# Questions for a Proline-Rich Loop

Start with a phenylalanine. It sits in a loop of the target, with a second phenylalanine just before it and prolines on either side of the pair. What should a binder place against a surface like that, and what should it place against the charged helix nearby?

The target is the pyrimidine-specific ribonucleoside hydrolase RihA, from the PVC group. The binder is a minibinder of 65 residues. All structures and outcomes below come from computation, not from experiment, and whether any of these proteins truly binds is unknown.

Target sequence: MPVKLIIDSDPGIGDAVAVALAVLDPEIELLAITGVAGRVSGDQATRNLHGVLSVLDPSRWPRIGCGEGPAFFWPPEPGSIEPVLLHGPQGVGELDVPNTGLHQKHDSCKVMCEIVRAHPQEVTILTLGPLTNLERAAELWPEFWESVHDVVCLGGALNGPGDVTAAAEFNIFADPEAAHAFLRSAVTKTLIPLEVARHLQLSFEQYTRLNNDKYSRVGQLLERTLPFALRSHRQHLGKEVLWMPEIAALASISQSRSFERETMAVDVELQGQLTRGMTIADRRPTSQWRRNTDVATRYDVRSVLDWMTRLLARG

Starting binder sequence: MEVELTKEQIAVVKAMRDAKRRGYEGKFEFYLAYFKYLVGNSEAAIEGVLEALAADDFSKIKLKQ

Computed backbone of the complex, before any changes:
Amino acid sequence: MPVKLIIDSDPGIGDAVAVALAVLDPEIELLAITGVAGRVSGDQATRNLHGVLSVLDPSRWPRIGCGEGPAFFWPPEPGSIEPVLLHGPQGVGELDVPNTGLHQKHDSCKVMCEIVRAHPQEVTILTLGPLTNLERAAELWPEFWESVHDVVCLGGALNGPGDVTAAAEFNIFADPEAAHAFLRSAVTKTLIPLEVARHLQLSFEQYTRLNNDKYSRVGQLLERTLPFALRSHRQHLGKEVLWMPEIAALASISQSRSFERETMAVDVELQGQLTRGMTIADRRPTSQWRRNTDVATRYDVRSVLDWMTRLLARG
Amino acid sequence: MEVELTKEQIAVVKAMRDAKRRGYEGKFEFYLAYFKYLVGNSEAAIEGVLEALAADDFSKIKLKQ
């Protein structure tokens, strides 16, 4: 049976491709895509998700949840790269997302609660952004955590540096209190940390082997997103490959046999001047922490790339 | 004293209000710093918003046209 999936996202280019994969994957029944404030505002996230679906125009549209709140921002450090240069003016490369029209009026947390209530203990939630909507859903409906089948969270940095601070990965740093609530909850959890998710990479050569059909919906989406990201990361970061952590996180669901996991005791630092948003695993043999989270430790990157390539060719 | 704020600034004030309600001191301080950045450290805006938060009375916070 297909996995009943909600994708919670602050889209970005990687998020847009992950949504496309979820639409195309016969092992996934995509019930909703919910916007969350993160790399873009909640409003922009919502519009971006609608824009992606408009290009894909699947036979059955998932519900769209409306995100709320400002984009994550903090004072720039010297030499930092403006997000618009890396991700485009709307955060989705050269995809032109209309500012017009009718938006769904249902908050992301309400959409989550409605769907999970209709399918108790059957829904997987993939989070590609901050965990704000999940905390809000649990506040709205106290049985939320126990009613979700499981949550797969793209976030944290356990065995490597952060990406927004030396200690913290963006998705956790943008809302560490929500991450803390998630990690303390009883829901079945998988964490896909940055240093693991980052192994899924795309060169320009590999991009040329994806769907190049400018008359296909998937080909059009890819053309408006991935070449921009490849160019911007080369130009501003000196990188010859694009990291695709969002796709790796989705793959952990539909290609779960390719992933290795270890149950760990994980928590988040909420206070420290240098460490706020740091994800911490207690690896001591004498640890008294509850082992609360399955953490992805490695995966067959070639198998995941093959899956991605085959699936995108089908659009 | 009335304070006129942009849509983005109001969104940050709402985030501050929510963090205060939940007792999330770290999140509150983060959004306060962000708000200060957005208003260019305007004392009037900062004081007006802090007064509104303390009184839980936002009647003097207006959307800038």
């Amino acid at each position: 049976m297909p996995v009943k999936l909600i994708i919670d996202s602050d889209p970005g280019i990687g998020d847009a491709v992950a949504v496309a994969l979820a639409v195309l994957d016969p092992e996934i029944e995509l019930l909703a895509i919910t916007g969350v404030a993160g790399r873009v505002s909640g409003d922009q996230a919502t519009r971006n998700l609608h824009g992606v679906l408009s290009v894909l125009d699947p036979s059955r549209w998932p519900r769209i949840g409306c995100g709320e709140g400002p984009a994550f921002f903090w004072p720039p450090e010297p030499g930092s790269i403006e997000p618009v240069l890396l991700h485009g003016p709307q955060g989705v490369g050269e995809l032109d997302v209309p500012n017009t029209g009718l938006h769904q009026k249902h908050d992301s947390c309400k959409v989550m609660c409605e769907i999970v209530r209709a399918h108790p203990q059957e829904v997987t939630i993939l989070t590609l952004g901050p965990l704000t909507n999940l905390e809000r859903a649990a506040e709205l409906w106290p049985e939320f955590w126990e009613s979700v089948h499981d949550v797969v969270c793209l976030g944290g940095a356990l065995n490597g540096p952060g990406d927004v601070t030396a200690a913290a990965e963006f998705n956790i740093f943008a809302d560490p209190e929500a991450a803390h609530a998630f990690l303390r909850s009883a829901v079945t959890k998988t964490l896909i940390p940055l240093e693991v998710a980052r192994h899924l990479q795309l060169s320009f050569e590999q991009y040329t082997r994806l769907n190049n059909d400018k008359y296909s919906r998937v080909g059009q989406l890819l053309e408006r997103t991935l070449p921009f990201a490849l160019r911007s990361h080369r130009q501003h970061l000196g990188k010859e490959v694009l990291w695709m952590p969002e796709i790796a996180a989705l793959a952990s669901i539909s290609q779960s046999r390719s992933f290795e996991r270890e149950t760990m005791a994980v928590d988040v630092e909420l206070q420290g001047q240098l460490t706020r948003g740091m994800t911490i695993a207690d690896r001591r043999p004498t640890s008294q922490w509850r082992r609360n989270t399955d953490v992805a430790t490695r995966y067959d990157v070639r198998s995941v790339l093959d899956w991605m390539t085959r699936l995108l060719a089908r659009g | 004293m009335e304070v006129e704020l942009t849509k983005e600034q109001i969104a940050v004030v709402k985030a501050m209000r929510d963090a205060k309600r939940r007792g999330y001191e770290g999140k509150f301080e983060f959004y306060l710093a962000y708000f200060k950045y957005l208003v260019g450290n305007s004392e009037a805006a900062i004081e007006g918003v802090l007064e509104a938060l303390a009184a839980d009375d936002f009647s003097k916070i207006k959307l800038k046209q």

That phenylalanine is the target's F73, in the loop that runs from P70 to P76. In the starting model, F30, Y34 and Y37 on the binder's helix 2 all pack against it, while V12 on helix 1 covers the target's P70. The other half of the site is charged. The binder's D18 pairs with the target's R136, its R21 and R22 pair with the acidic residues E135 and E139, and its K27 pairs with D175. Y24, in the loop between the binder's helices, hydrogen-bonds to E135.

Each mutant is compared with the incumbent, the best design so far. A mutant predicted to be better becomes the new incumbent; otherwise the incumbent stays.

## 1. K27L

Q: Position 27 is near the start of the binder's helix 2. Is K27L harmful or helpful?

A: Harmful, apparently, and by a large margin; the incumbent stays. K27 forms a salt bridge with the target's D175, packs against E177 and hydrogen-bonds to E177 through its own backbone. With L27 the model settles on no trustworthy placement, so there are no new contacts to read. A likely reason is that leucine has no charge to offer D175.

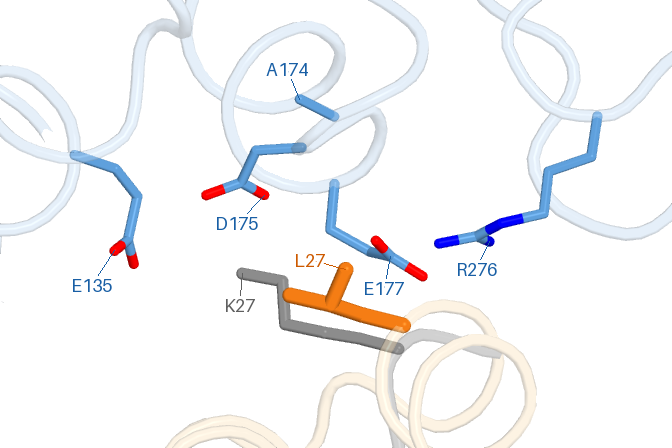
K27L near the target's E135, A174, D175, E177 and R276, with the old side chain in gray, the new one in orange and the target's residues in blue. Throughout, dashed lines are the polar contacts of just the one model drawn; a bond that most other predictions lack is treated as absent in the text.

## 2. G26E

Q: One residue earlier on helix 2 is a glycine. How would binding to the target shift if the binder took on G26E?

A: It would probably weaken, so the incumbent stays. G26 makes only slight contact with the target's E177 and R276. E26 packs against Q271 instead. Perhaps the trouble is that the change adds a negative charge that gains no salt bridge in the model.

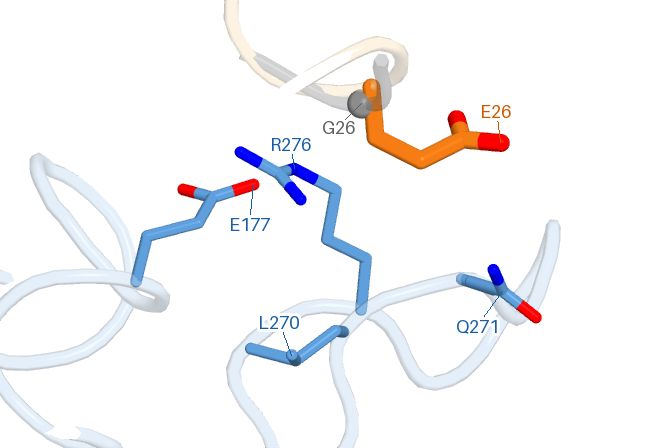
G26E near the target's E177, L270, Q271 and R276.

## 3. F30I

Q: Position 30 is further along helix 2, facing the aromatic loop. How would F30I change the interaction with the target?

A: It would weaken it, by prediction, and the incumbent stays. F30 packs on the target's F72 and F73. I30 only grazes those two and R276. Isoleucine is smaller and has no aromatic ring, which may be why the packing thins out.

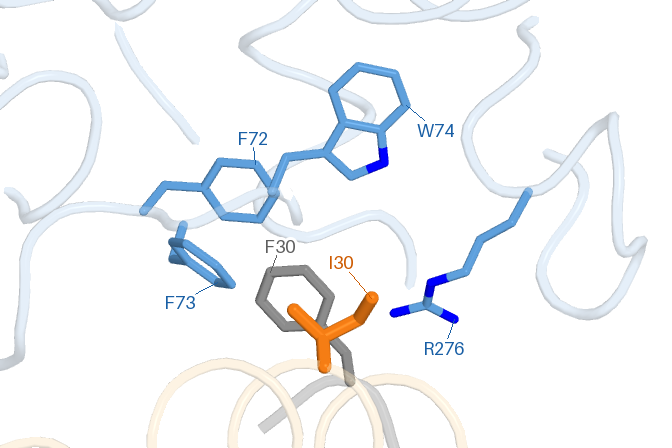
F30I near the target's F72, F73, W74 and R276.

## 4. R22L

Q: Now helix 1, near its end, where the binder has an arginine. Is R22L harmful or helpful?

A: Harmful, apparently; the incumbent stays. R22 forms salt bridges with the target's E135 and E139, although it also lies close to the like-charged R136. L22 keeps only a faint touch on E139. The simplest inference is that an uncharged side chain cannot replace those salt bridges.

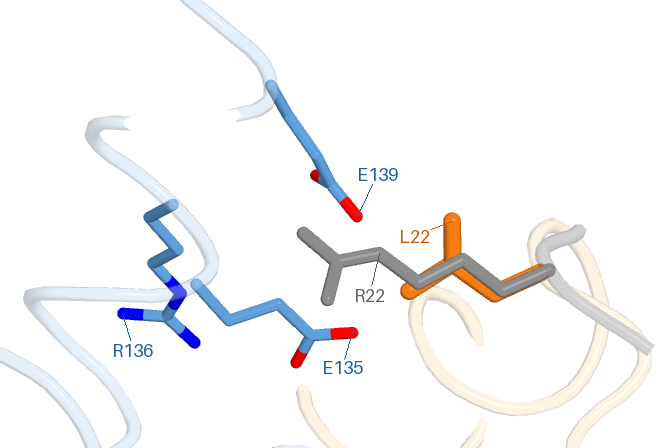
R22L near the target's E135, R136 and E139.

## 5. Y34Q

Q: Back on helix 2, Y34 is one of the three aromatics around the target's F73. How would binding shift if the binder took on Y34Q?

A: It would probably strengthen, so this mutant becomes the incumbent. Y34 packs on F73. Q34 still packs there, and its side chain adds a hydrogen bond to the backbone of the target's A71. That extra polar contact is a plausible source of the gain.

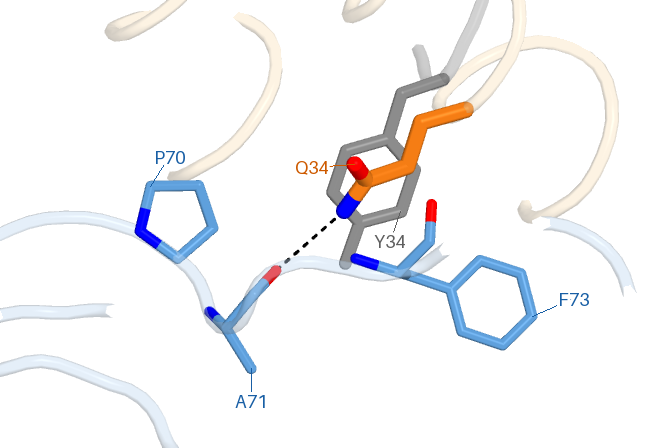
Y34Q near the target's P70, A71 and F73.

## 6. R22Q

Q: The incumbent now carries Q34. Leucine has been tried at position 22 on helix 1, but what about a polar residue? How would R22Q change the interaction with the target?

A: It would weaken it, by prediction, and R22 stays. In this incumbent, R22 has a salt bridge with the target's E139 and packs on R136, despite the like charge. Q22 keeps a hydrogen bond to E139 but carries no charge. As with leucine, the missing positive charge is the likely reason.

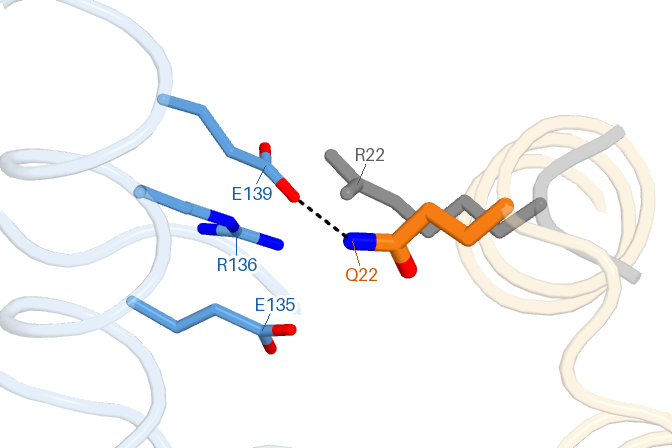
R22Q near the target's E135, R136 and E139.

## 7. S59T

Q: Position 59 is in a loop near the binder's far end. Is S59T harmful or helpful?

A: Neither, apparently: the two designs come out about level, and the incumbent keeps S59. Neither S59 nor T59 holds a steady contact with the target. A small change away from the interface would be expected to matter little.

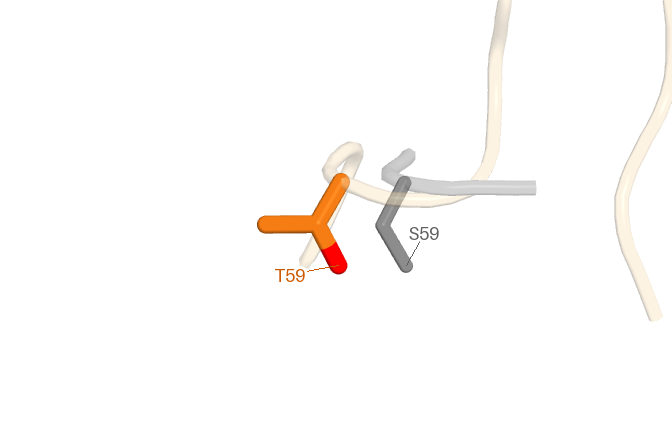
S59T, with no target residue close enough to be drawn.

## 8. Q34W

Q: Return to position 34 on helix 2, now a glutamine, beside a loop rich in aromatics and prolines. How would binding shift if the binder took on Q34W?

A: It would likely weaken, and by a lot; Q34 stays. W34 packs on more of the target's loop, touching P70, A71, F72 and F73. But the hydrogen bond from Q34 to the backbone of A71 is gone, and so is the packing of the binder's A15 on P70. More contact does not mean better predicted binding here, perhaps because the bulky ring displaces more than it adds.

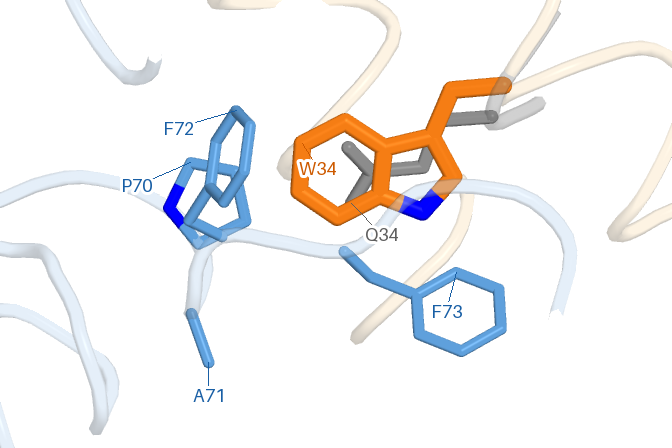
Q34W near the target's P70, A71, F72 and F73.

## 9. A15V

Q: A15 is on helix 1, facing the target's P70. How would A15V change the interaction with the target?

A: It likely wouldn't change it, and the incumbent keeps A15. Both A15 and V15 pack on P70. Elsewhere, the binder's K27 loses its packing on the target's E177. The slightly larger nonpolar side chain seems to do much the same job as the smaller one.

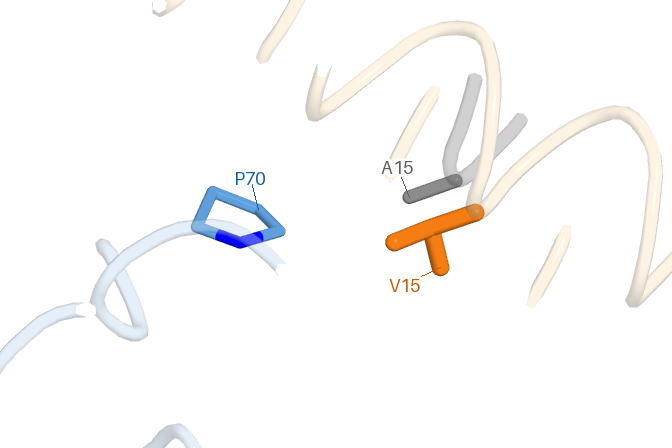
A15V near the target's P70.

## 10. F30Y

Q: Isoleucine has been tried at position 30 on helix 2; tyrosine would keep the ring. Is F30Y harmful or helpful?

A: Harmful, apparently, so F30 stays. In the incumbent, F30 packs on the target's F72, W74 and F173. Y30 packs on F72 and F73 and gains a hydrogen bond to the backbone of F73, yet it still falls behind. One possible reason is that tyrosine brings a polar hydroxyl into a mostly greasy spot.

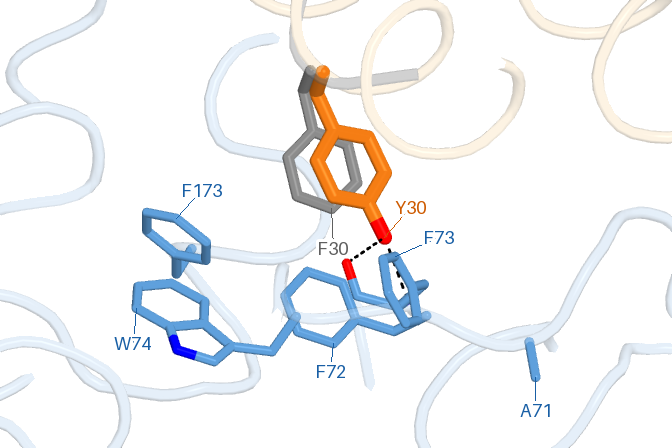
F30Y near the target's A71, F72, F73, W74 and F173.

## 11. Y37V

Q: Further along helix 2, Y37 also faces the loop. How would binding shift if the binder took on Y37V?

A: It would likely weaken, and the incumbent keeps Y37. Y37 packs on the target's F73 and P76, while V37 reaches only F73. Valine is smaller and not aromatic, which fits the loss of contact with the proline.

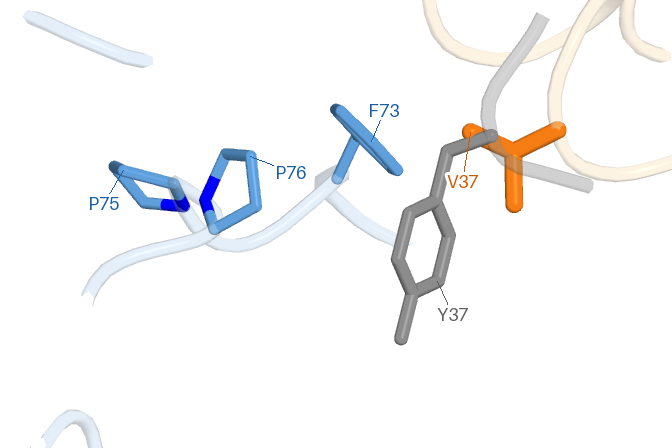
Y37V near the target's F73, P75 and P76.

## 12. Y24R

Q: Y24 sits in the loop between the binder's helices, beside acidic target residues. How would Y24R change the interaction with the target?

A: It would weaken it, by prediction, so Y24 stays. Y24 hydrogen-bonds to the target's E135 and packs on E135 and E177. R24 forms salt bridges with E135 and E139 and still packs on E177, which looks like a fair trade. The binder's K27, however, loses its own packing on E177. The contacts do not settle why the mutant ranks lower.

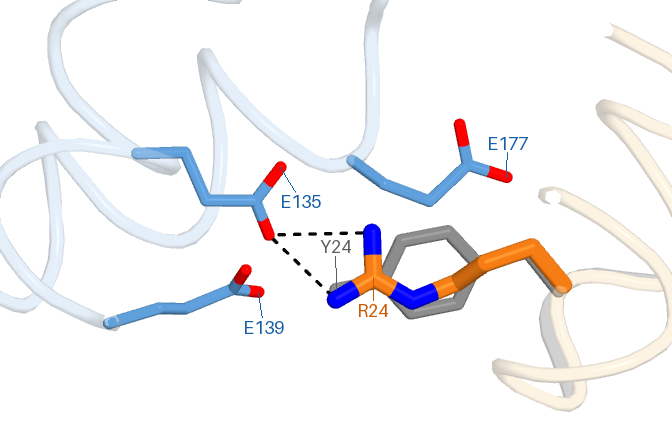
Y24R near the target's E135, E139 and E177.

## 13. K27R

Q: Leucine removed the charge at position 27 on helix 2; arginine would keep it. Is K27R harmful or helpful?

A: Harmful, apparently, and strongly so; K27 stays. K27 has a salt bridge with the target's D175 and packs on E177, with the like-charged R136 close by. R27 is modelled with salt bridges to E135, D175 and E177, and it still packs on E177. On contacts alone it should look better, so they do not explain this result.

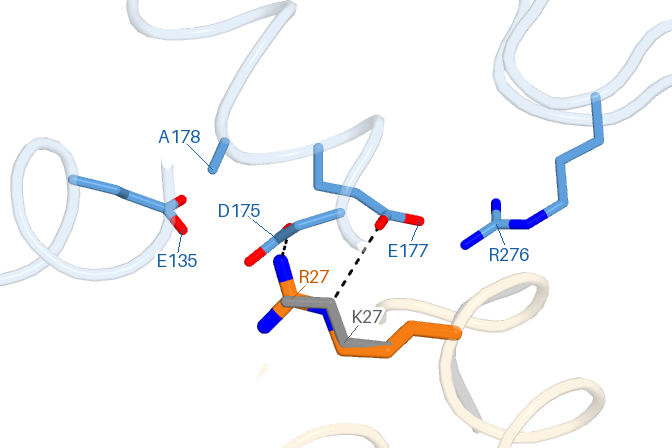
K27R near the target's E135, D175, E177, A178 and R276.

## 14. A33L

Q: A33 is on helix 2, and the incumbent makes no steady contact there. How would binding shift if the binder took on A33L?

A: It would probably strengthen, and the mutant becomes the incumbent, now with both Q34 and L33. L33 packs on the target's P75, and the binder's Y31 now packs on P70 as well. A larger nonpolar side chain that can reach a proline is a reasonable explanation.

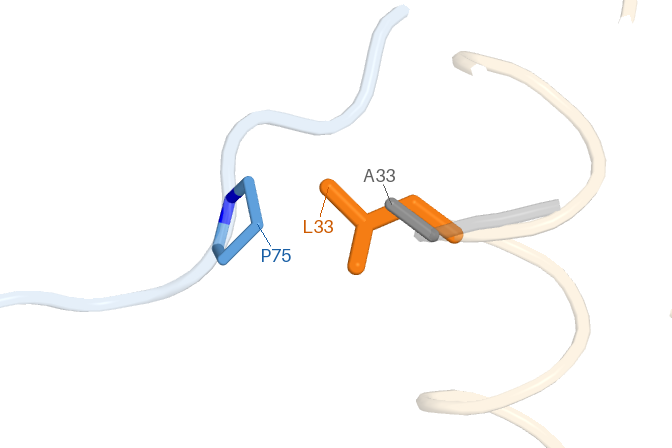
A33L near the target's P75.

## 15. V39T

Q: V39 lies beyond Y37 on helix 2. How would V39T change the interaction with the target?

A: It likely wouldn't change it; the two are about level, and the incumbent keeps V39. Neither V39 nor T39 makes steady contact with the target, so a muted effect is no surprise.

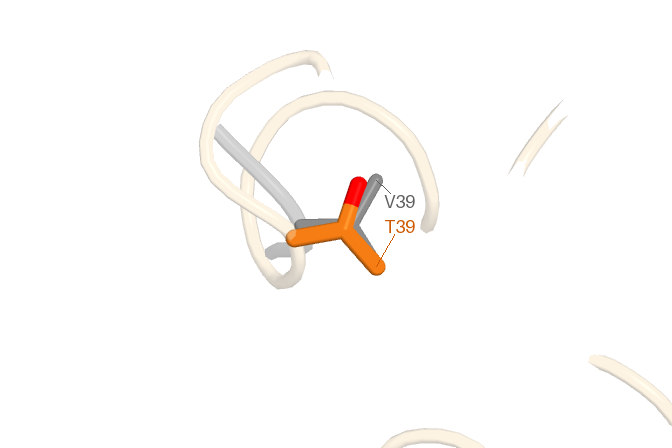
V39T, with no target residue close enough to be drawn.

## 16. F30M

Q: Position 30 on helix 2 has kept its phenylalanine against isoleucine and tyrosine. Is F30M harmful or helpful?

A: Helpful, apparently, and the mutant becomes the incumbent. F30 packs on the target's F72, F73, W74 and F173, whereas M30 packs on F72 alone. The listed contacts shrink while the predicted outcome improves, so they do not explain the gain. Methionine does at least keep the position nonpolar.

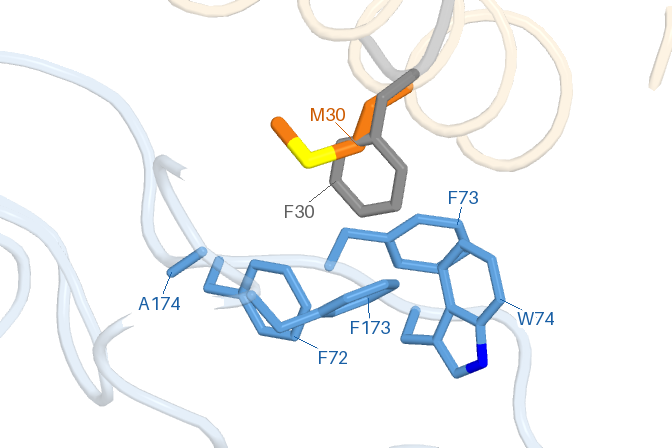
F30M near the target's F72, F73, W74, F173 and A174.

## The best design

The best design overall carries three changes from the start: Y34Q, A33L and F30M. It is predicted to be far better than the starting design, and its modelled interface is confident.

Final binder sequence: MEVELTKEQIAVVKAMRDAKRRGYEGKFEMYLLQFKYLVGNSEAAIEGVLEALAADDFSKIKLKQ

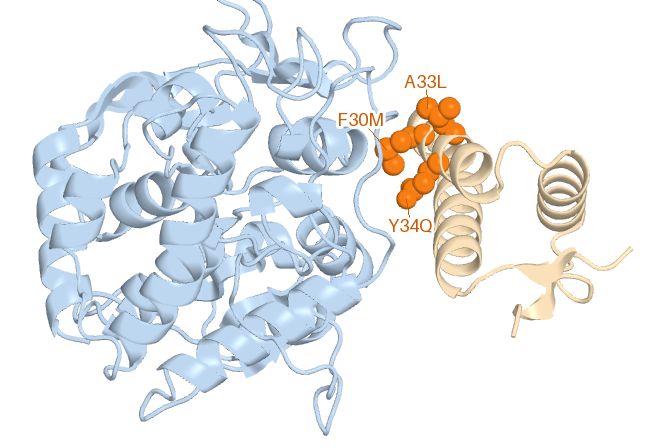
The whole final complex, with the target in pale blue, the binder in pale orange and the changed side chains as orange spheres.

## What this target wants from a binder

Against the target's loop from P70 to P76, the predictions favor a mostly nonpolar helix 2 with one well-placed polar residue. Position 34 favors glutamine, which packs on F73 and bonds to the backbone of A71; tyrosine and tryptophan both do worse. Position 33 favors leucine over alanine, and position 37 favors tyrosine over valine. Position 30 favors methionine over phenylalanine, and phenylalanine over isoleucine and tyrosine, though methionine was never compared directly with the last two. At position 15, alanine and valine serve about equally well against P70.

Against the acidic residues, the predictions favor a positive charge at position 22, where both leucine and glutamine fall short. Position 27 favors lysine in particular: losing the charge is costly, but so is switching to arginine, for reasons the contacts leave open. Y24 is favored over arginine, so adding positive charge near glutamates is not a reliable gain. Glycine is favored over glutamate at position 26.

What to avoid, then, is judging a change by its contact list. Q34W and K27R both gain contacts and are predicted to be much worse, while F30M loses contacts and is predicted to be better.